# Substitutions in a nanobody against a Bacillales recombinase family protein

Target, a recombinase family protein from Bacillales: MNCVAYVRTANKKNKEANLLKQTEMIKAFIEEKNWQLDSVYTDTGSGINMNKNLHRMIEDAQQEKFDVIVAIDPSRILRNSDLSSVIGKLHEENKVHIITVDKRVDTLLKDDITL

Starting nanobody, numbered sequentially along its chain: EVQLLESGGGLVQPGGSLRLSCAASGFTFGDYLMSWVRQAPGKGPEWVSGIEKGSDTTYYADSVQGRFTISRDNSKNTLYLQMNSLRAEDTAVYYCARTAKVYLPSGKDTVLIDSRGQGTLVTVSS

Computed backbone of the complex, before any changes:
């Protein structure tokens, strides 16, 4: 599986360290699965408003540049309702899967219509 | 397993040239952004150059721009660094690295080193 990481922090202090910590956790998770990390998309802020690199990641997913989005937990990706709807549609079209390190989301395991 | 094997280092006089090579195996070489990173004695690592998957897009640190040329041959799983007009400050161990692109909020994108080789020593001295 060709994976990308999405990381985000609202923490005003130690932004770089927080982003690095999330990135290292995601990298370890991907390596445990024997998958490949292609790119890391990082943002700062609450995750509700203009997330520049979340938008870039979604555009790249629409172009089928990778298979799986990995984040620490669902709040990193799914707090913007418009963007979460776009991601959901891409998943329904089989263009991308979403997995979280905390295992609350794993679209590869339960890709069933009974959601 | 990811394997990266650097070669071509050596002793050269200021103003001279060297060509570094990196043989890659254990992964699909053409699918990755590849980079050269160097570490001078007693200093931290410094990113030198990167090249995108398709070999058409290259990046250079300001300190080497115009003197170094990165290239790749995806059919041979090999990364190259042509180093011209070498200076004493270029003395370092040079590492071939498999890197992931990192998109930063500032727009000043960088790389995450995923794997690197053992390095090859370049010494520039008169």
């Amino acid at each position: 599986m060709n994976c990308v990481a999405y990381v985000r922090t609202a923490n005003k202090k130690n932004k770089e360290a927080n982003l690095l910590k999330q990135t290292e956790m995601i990298k370890a998770f991907i390596e445990e699965k024997n998958w490949q990390l292609d790119s890391v998309y990082t943002d700062t802020g609450s995750g509700i408003n203009m997330n520049k690199n979340l938008h870039r990641m979604i555009e790249d997913a629409q172009q089928e540049k990778f298979d799986v989005i990995v984040a620490i937990d669902p709040s990193r990706i799914l707090r913007n309702s418009d963007l979460s709807s776009v991601i959901g549609k891409l998943h329904e079209e089989n263009k991308v899967h979403i997995i979280t390190v905390d295992k609350r989301v794993d679209t590869l395991l339960k890709d069933d219509i009974t959601l | 397993e990811v394997q990266l094997l650097e070669s071509g280092g050596g002793l050269v006089q200021p103003g001279g040239s060297l060509r570094l090579s990196c043989a890659a195996s254990g992964f699909t070489f053409g699918d990755y952004l590849m980079s050269w990173v160097r570490q001078a004695p007693g200093k931290g690592p410094e990113w030198v150059s990167g090249i995108e998957k398709g070999s058409d897009t290259t990046y250079y640190a300001d300190s080497v721009q115009g003197r170094f040329t990165i290239s790749r041959d995806n059919s041979k799983n090999t990364l190259y660094l042509q180093m011209n007009s070498l200076r004493a400050e270029d003395t370092a161990v040079y590492y071939c690295a498999r890197t992931a692109k990192v998109y930063l909020p500032s727009g000043k994108d960088t790389v995450l080193i995923d794997s690197r080789g053992q390095g090859t020593l370049v010494t520039v001295s008169s």

All structures and binding outcomes described here were computed, not measured.

## P105N

With P105N in place, the binder was predicted to fall far short of the starting design. Its CDR3 residue P105 had rested against target T42 and D43, whereas the mutant could not be placed reliably. Asparagine probably replaced neither the ring's packing surface nor its restraint on the loop.

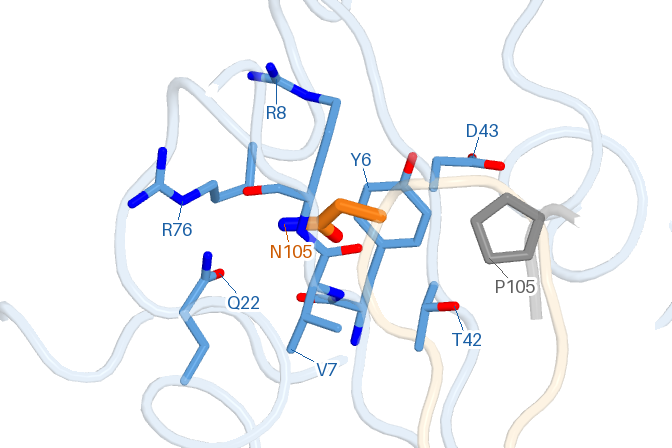
P105N laid onto the earlier pose near target T42 and D43, with the old side chain gray, the new one orange and target residues blue. The close-ups each come from a single predicted structure, whose polar contacts are dashed; the description keeps to bonds found in a majority of the models.

## D31K and K101T

Carrying D31K and K101T, the binder was expected to bind less readily than the current lead, still the starting design. In CDR1, D31 had grazed target D38, while K31 found no lasting partner. In CDR3, T101 kept the backbone hydrogen bonding of K101 to target V40 and extended it to D38. These contacts did not readily explain the decline.

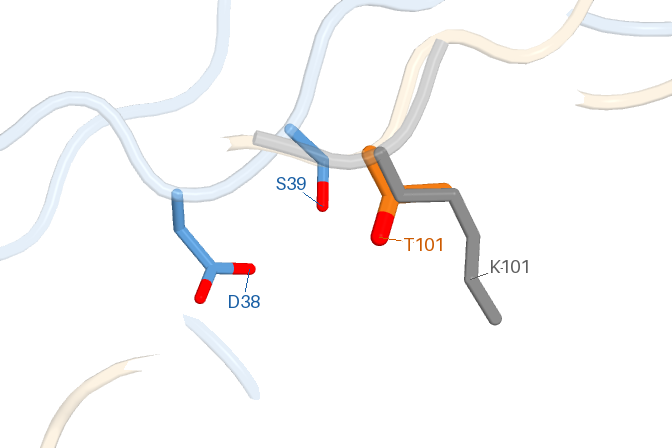
K101T beside target D38 and S39.

## K101V

The K101V mutant showed reduced predicted binding and had no dependable pose. Binder K101 had bonded to target V40 through its backbone, yet the side chain evidently mattered. Its positive charge may have suited the neighborhood of the target's acidic D38.

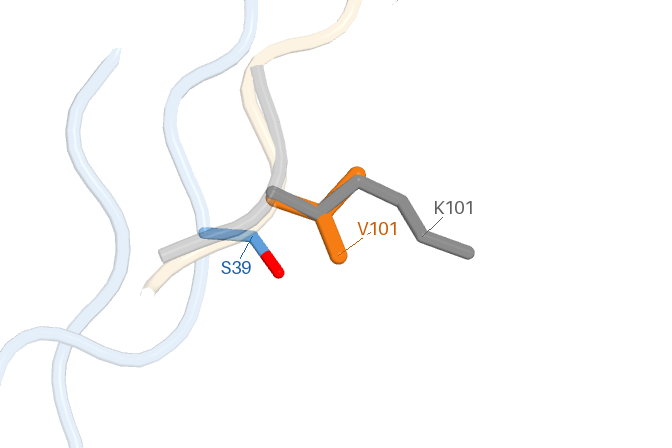
K101V beside target S39.

## L104F

Introduced into the current lead, L104F was a setback for modelled binding. The backbone of binder L104 had hydrogen-bonded to target N53, but the mutant's placement was uncertain. An aromatic ring offers nothing to such a bond and may have crowded the loop.

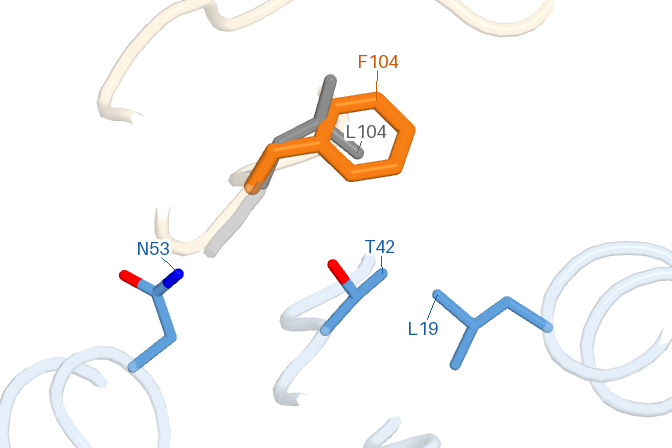
L104F near target L19, T42 and N53.

## K101S, Y103W and L104T

Together, K101S, Y103W and L104T were predicted to make a far looser binder. Binder Y103 had paired its backbone with target V40 and T42, made backbone hydrogen bonds involving T42 and N53, and packed against Y41 and R56. With this residue and the backbone-bonded K101 and L104 all replaced, no credible complex emerged. The larger indole may have fitted poorly, although its effect was not isolated.

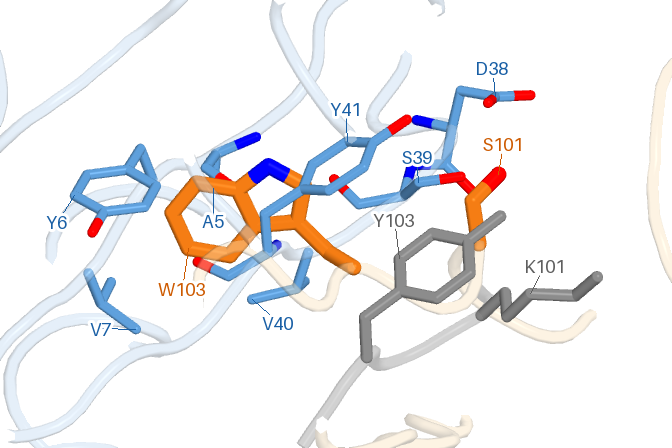
Y103W and K101S laid onto the earlier pose near target D38, S39, V40 and Y41.

## Y103P

With Y103P alone, the binder greatly underperformed the current lead in the prediction, and its position was unresolved. Proline lacks the amide hydrogen used in backbone pairing along a strand such as the target's V40 to T42. It also lacks the aromatic surface that had met target Y41 and R56, and either loss could have contributed.

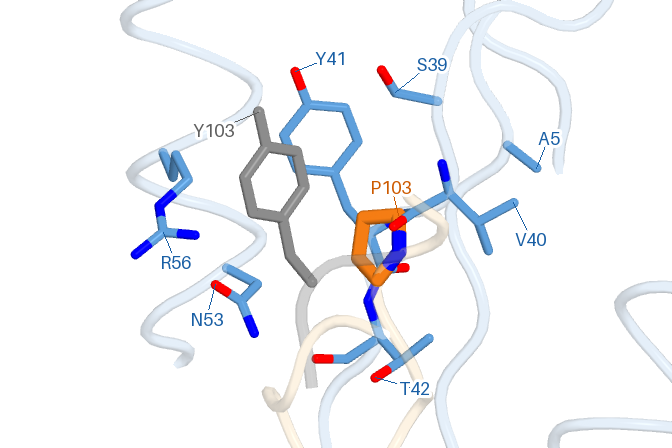
Y103P laid onto the earlier pose near target V40, Y41, T42 and R56.

## G107Y

Given G107Y, the binder was expected to engage the target far less readily. Binder G107 had only brushed target K52, and the mutant gave no trustworthy pose. So faint a contact suggested that glycine mattered for its small size or backbone freedom.

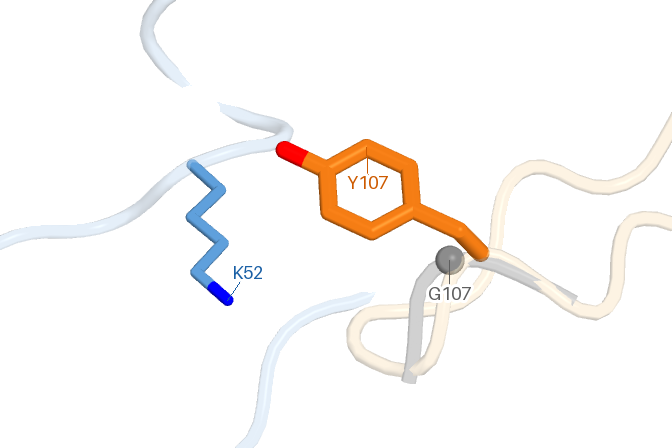
G107Y beside target K52.

## L104G and S106D

The mutant combining L104G and S106D showed improved computed binding and became the current lead. Binder G104 kept the backbone hydrogen bond to target N53, which therefore did not need leucine's side chain. Neither S106 nor D106 held a steady contact, so the contacts at these sites left the gain unexplained. Glycine may have eased the loop's turn, or aspartate may have complemented the target's basic K52 and R56 from a distance.

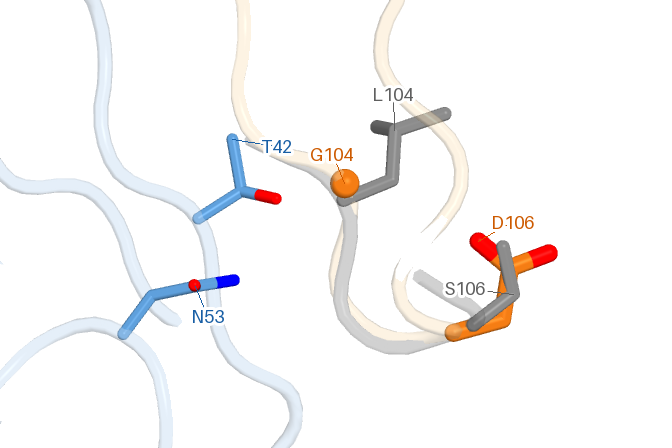
L104G and S106D with target T42 and N53.

## F29V, L112H and D114L

Introduced together, F29V, L112H and D114L improved predicted binding, and all were carried forward. In the preceding lead, binder L112 had only skimmed target T23, E24, K27 and L37. H112 instead packed against the helix at T23 and E24 and hydrogen-bonded to E24.

Binder D114 had formed a salt bridge with target K27 in the starting design, close to the like charge of E31, but by this stage touched both only lightly. L114 packed against K27 and L37 and made a backbone hydrogen bond to K27. Leucine plausibly suited the hydrocarbon stem of that lysine while removing an acid from beside E31. Position 29 in CDR1 had no stable contact before or after, and no substitution could be credited alone.

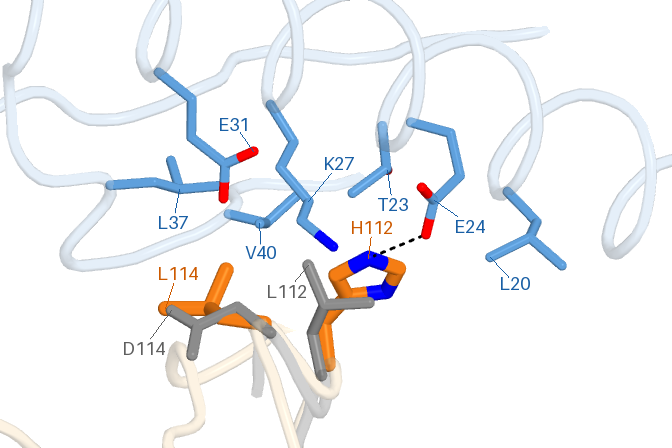
L112H and D114L near target T23, E24, K27, E31 and L37.

## K53R, A100L and G107E

By prediction, K53R, A100L and G107E made the binder far looser than the current lead. In CDR2, K53 had formed a salt bridge with target D38, while in CDR3, A100 had packed against L37 and G107 had grazed K52. The mutant had no reliable pose. Leucine may have overfilled the space beside L37, but the other substitutions could equally have been responsible.

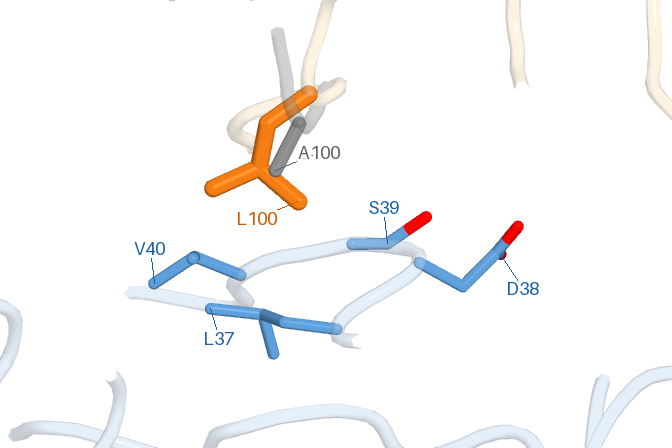
A100L beside target L37, D38, S39 and V40.

## E52P

With E52P in place, the binder outperformed the current lead in the modelling and replaced it. Neither residue at this CDR2 position contacted the target steadily, so any explanation was indirect. Proline may have steadied the loop carrying binder K53, or losing the acid may have eased its approach to target D38.

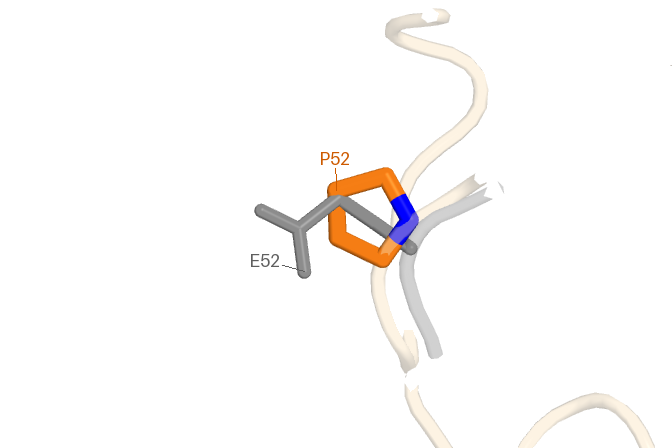
E52P, with no target residue close enough to be drawn.

## I113V

Bearing I113V, the binder was predicted to bind about as before, and I113 was retained. Both residues made only glancing contact with target K27, consistent with little depending on isoleucine's extra carbon.

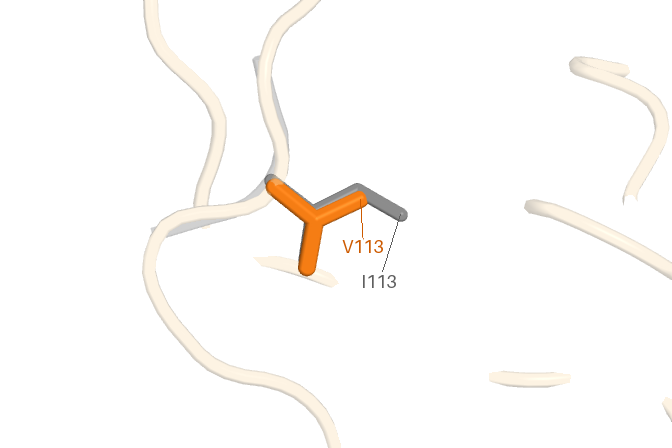
I113V, with no target residue near enough to appear.

## K101S and Y103N

The mutant with K101S and Y103N showed greatly reduced predicted binding and no well-defined placement. In the current lead, binder K101 and Y103 paired their backbones with target D38, V40 and T42. Serine and asparagine could in principle do the same, which pointed to the lost side chains: the charge of lysine, the packing of tyrosine against target Y41 and R56, or both.

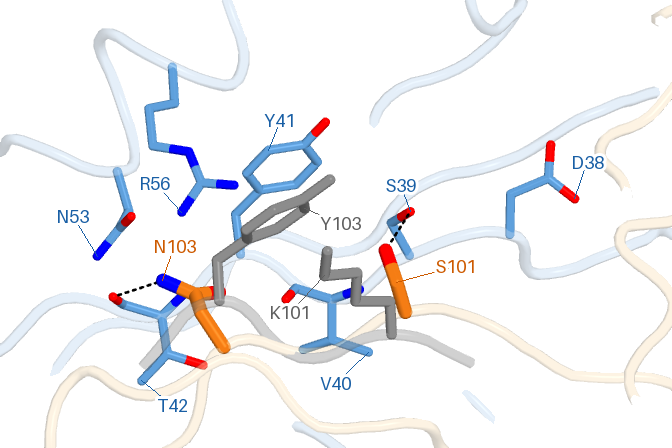
Y103N and K101S near target D38, V40, Y41, T42 and R56.

## H112P

Introduced alone, H112P was a severe setback for computed binding and left the pose uncertain. Proline could not reproduce the side-chain hydrogen bonding of binder H112 to target E24, and it may also have bent the loop away from T23 and E24. The result fitted a useful role for histidine without separating those effects.

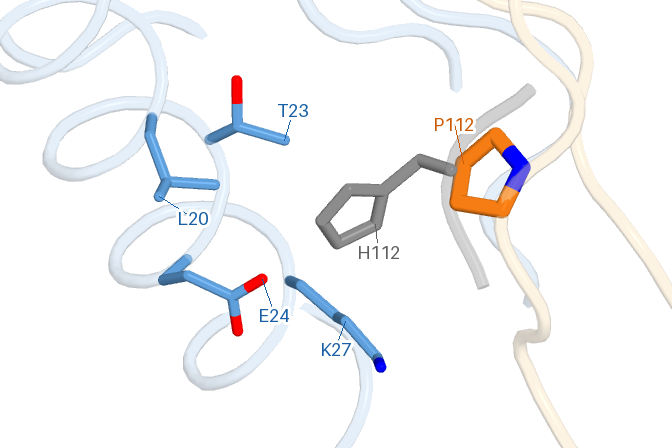
H112P near target L20, T23, E24 and K27.

## K101L, Y103N and L114V

K101L, Y103N and L114V were expected to yield a much looser binder, for which no convincing pose was found. They altered both the segment paired with the target strand and the leucine lying against target K27 and L37. The loss agreed with every other mutant lacking binder Y103, although the missing charge at 101 and shorter reach at 114 may have added to it.

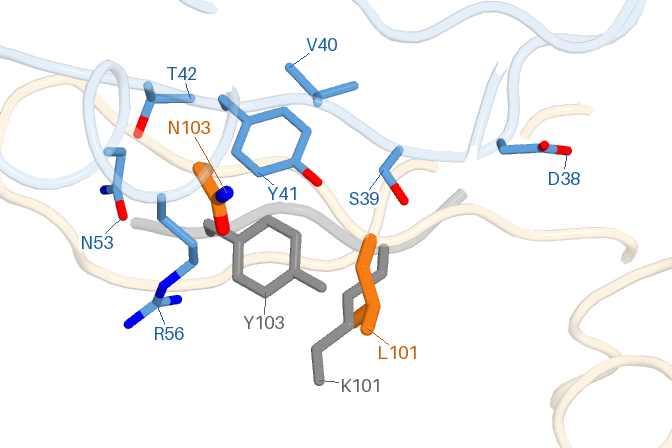
Y103N and K101L laid onto the earlier pose near target D38, V40, Y41 and R56.

## G107E and I113R

With G107E and I113R in place, the binder was predicted to underperform the current lead. Where contacts had been faint, binder E107 formed salt bridges with target K52 and R56, and R113 made a backbone hydrogen bond to K27. However, binder P105 lost its packing against target T42. The loop may have shifted to reach its new partners, and exposed salt bridges often repay little of the cost of displacing water.

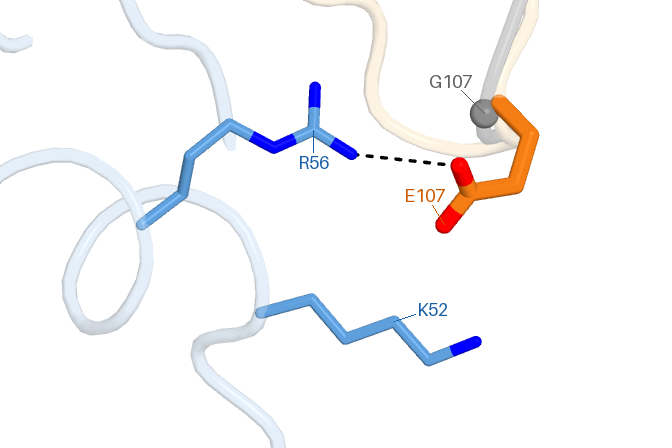
G107E with target K52 and R56.

## G104I, D109N and L114F

Carrying G104I, D109N and L114F, the binder was modelled to bind far less readily and could not be positioned with confidence. G104I restored bulk beside target N53, D109N removed the charge that had paired with R56, and L114F enlarged the side chain against K27 and L37. Each was a plausible cause, but none was tested alone.

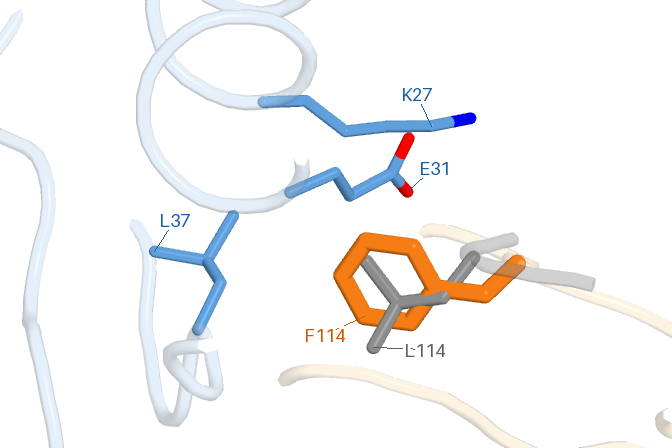
L114F near target K27, E31 and L37.

## The resulting design and the target's preferences

The best design carried F29V, E52P, L104G, S106D, L112H and D114L. Its predicted binding was far better than that of the starting nanobody, and its interface was modelled with moderate confidence.

Final sequence: EVQLLESGGGLVQPGGSLRLSCAASGFTVGDYLMSWVRQAPGKGPEWVSGIPKGSDTTYYADSVQGRFTISRDNSKNTLYLQMNSLRAEDTAVYYCARTAKVYGPDGKDTVHILSRGQGTLVTVSS

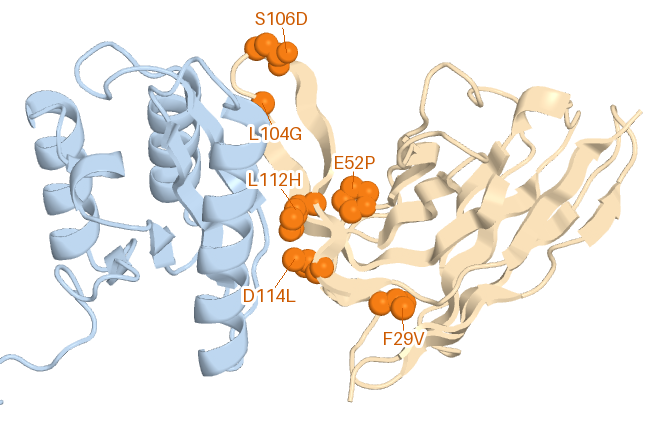
The whole final complex, with the target pale blue, the binder pale orange and side chains that differ from the start as orange spheres.

The predictions favored a CDR3 whose backbone paired with target D38, V40 and T42, with lysine at binder position 101 and tyrosine at 103, the latter against target Y41 and R56. Compact nonpolar binder residues accompanied this pairing: A100 against L37, V102 against V40, and P105 against T42 to T44. Binder K53 and D109 supplied opposite charges to target D38 and R56, while D31 and Y32 met target Q36.

Along the target helix, the favored combination was a hydrogen-bonding histidine at binder position 112 and a nonpolar leucine at 114. The predictions also favored proline at 52, glycine at 107, and glycine at 104 together with aspartate at 106, perhaps for loop shape. They argued against replacing K101, Y103 or P105, adding bulk at 104 or 107, placing proline at 103 or 112, and gaining salt bridges at the expense of existing packing.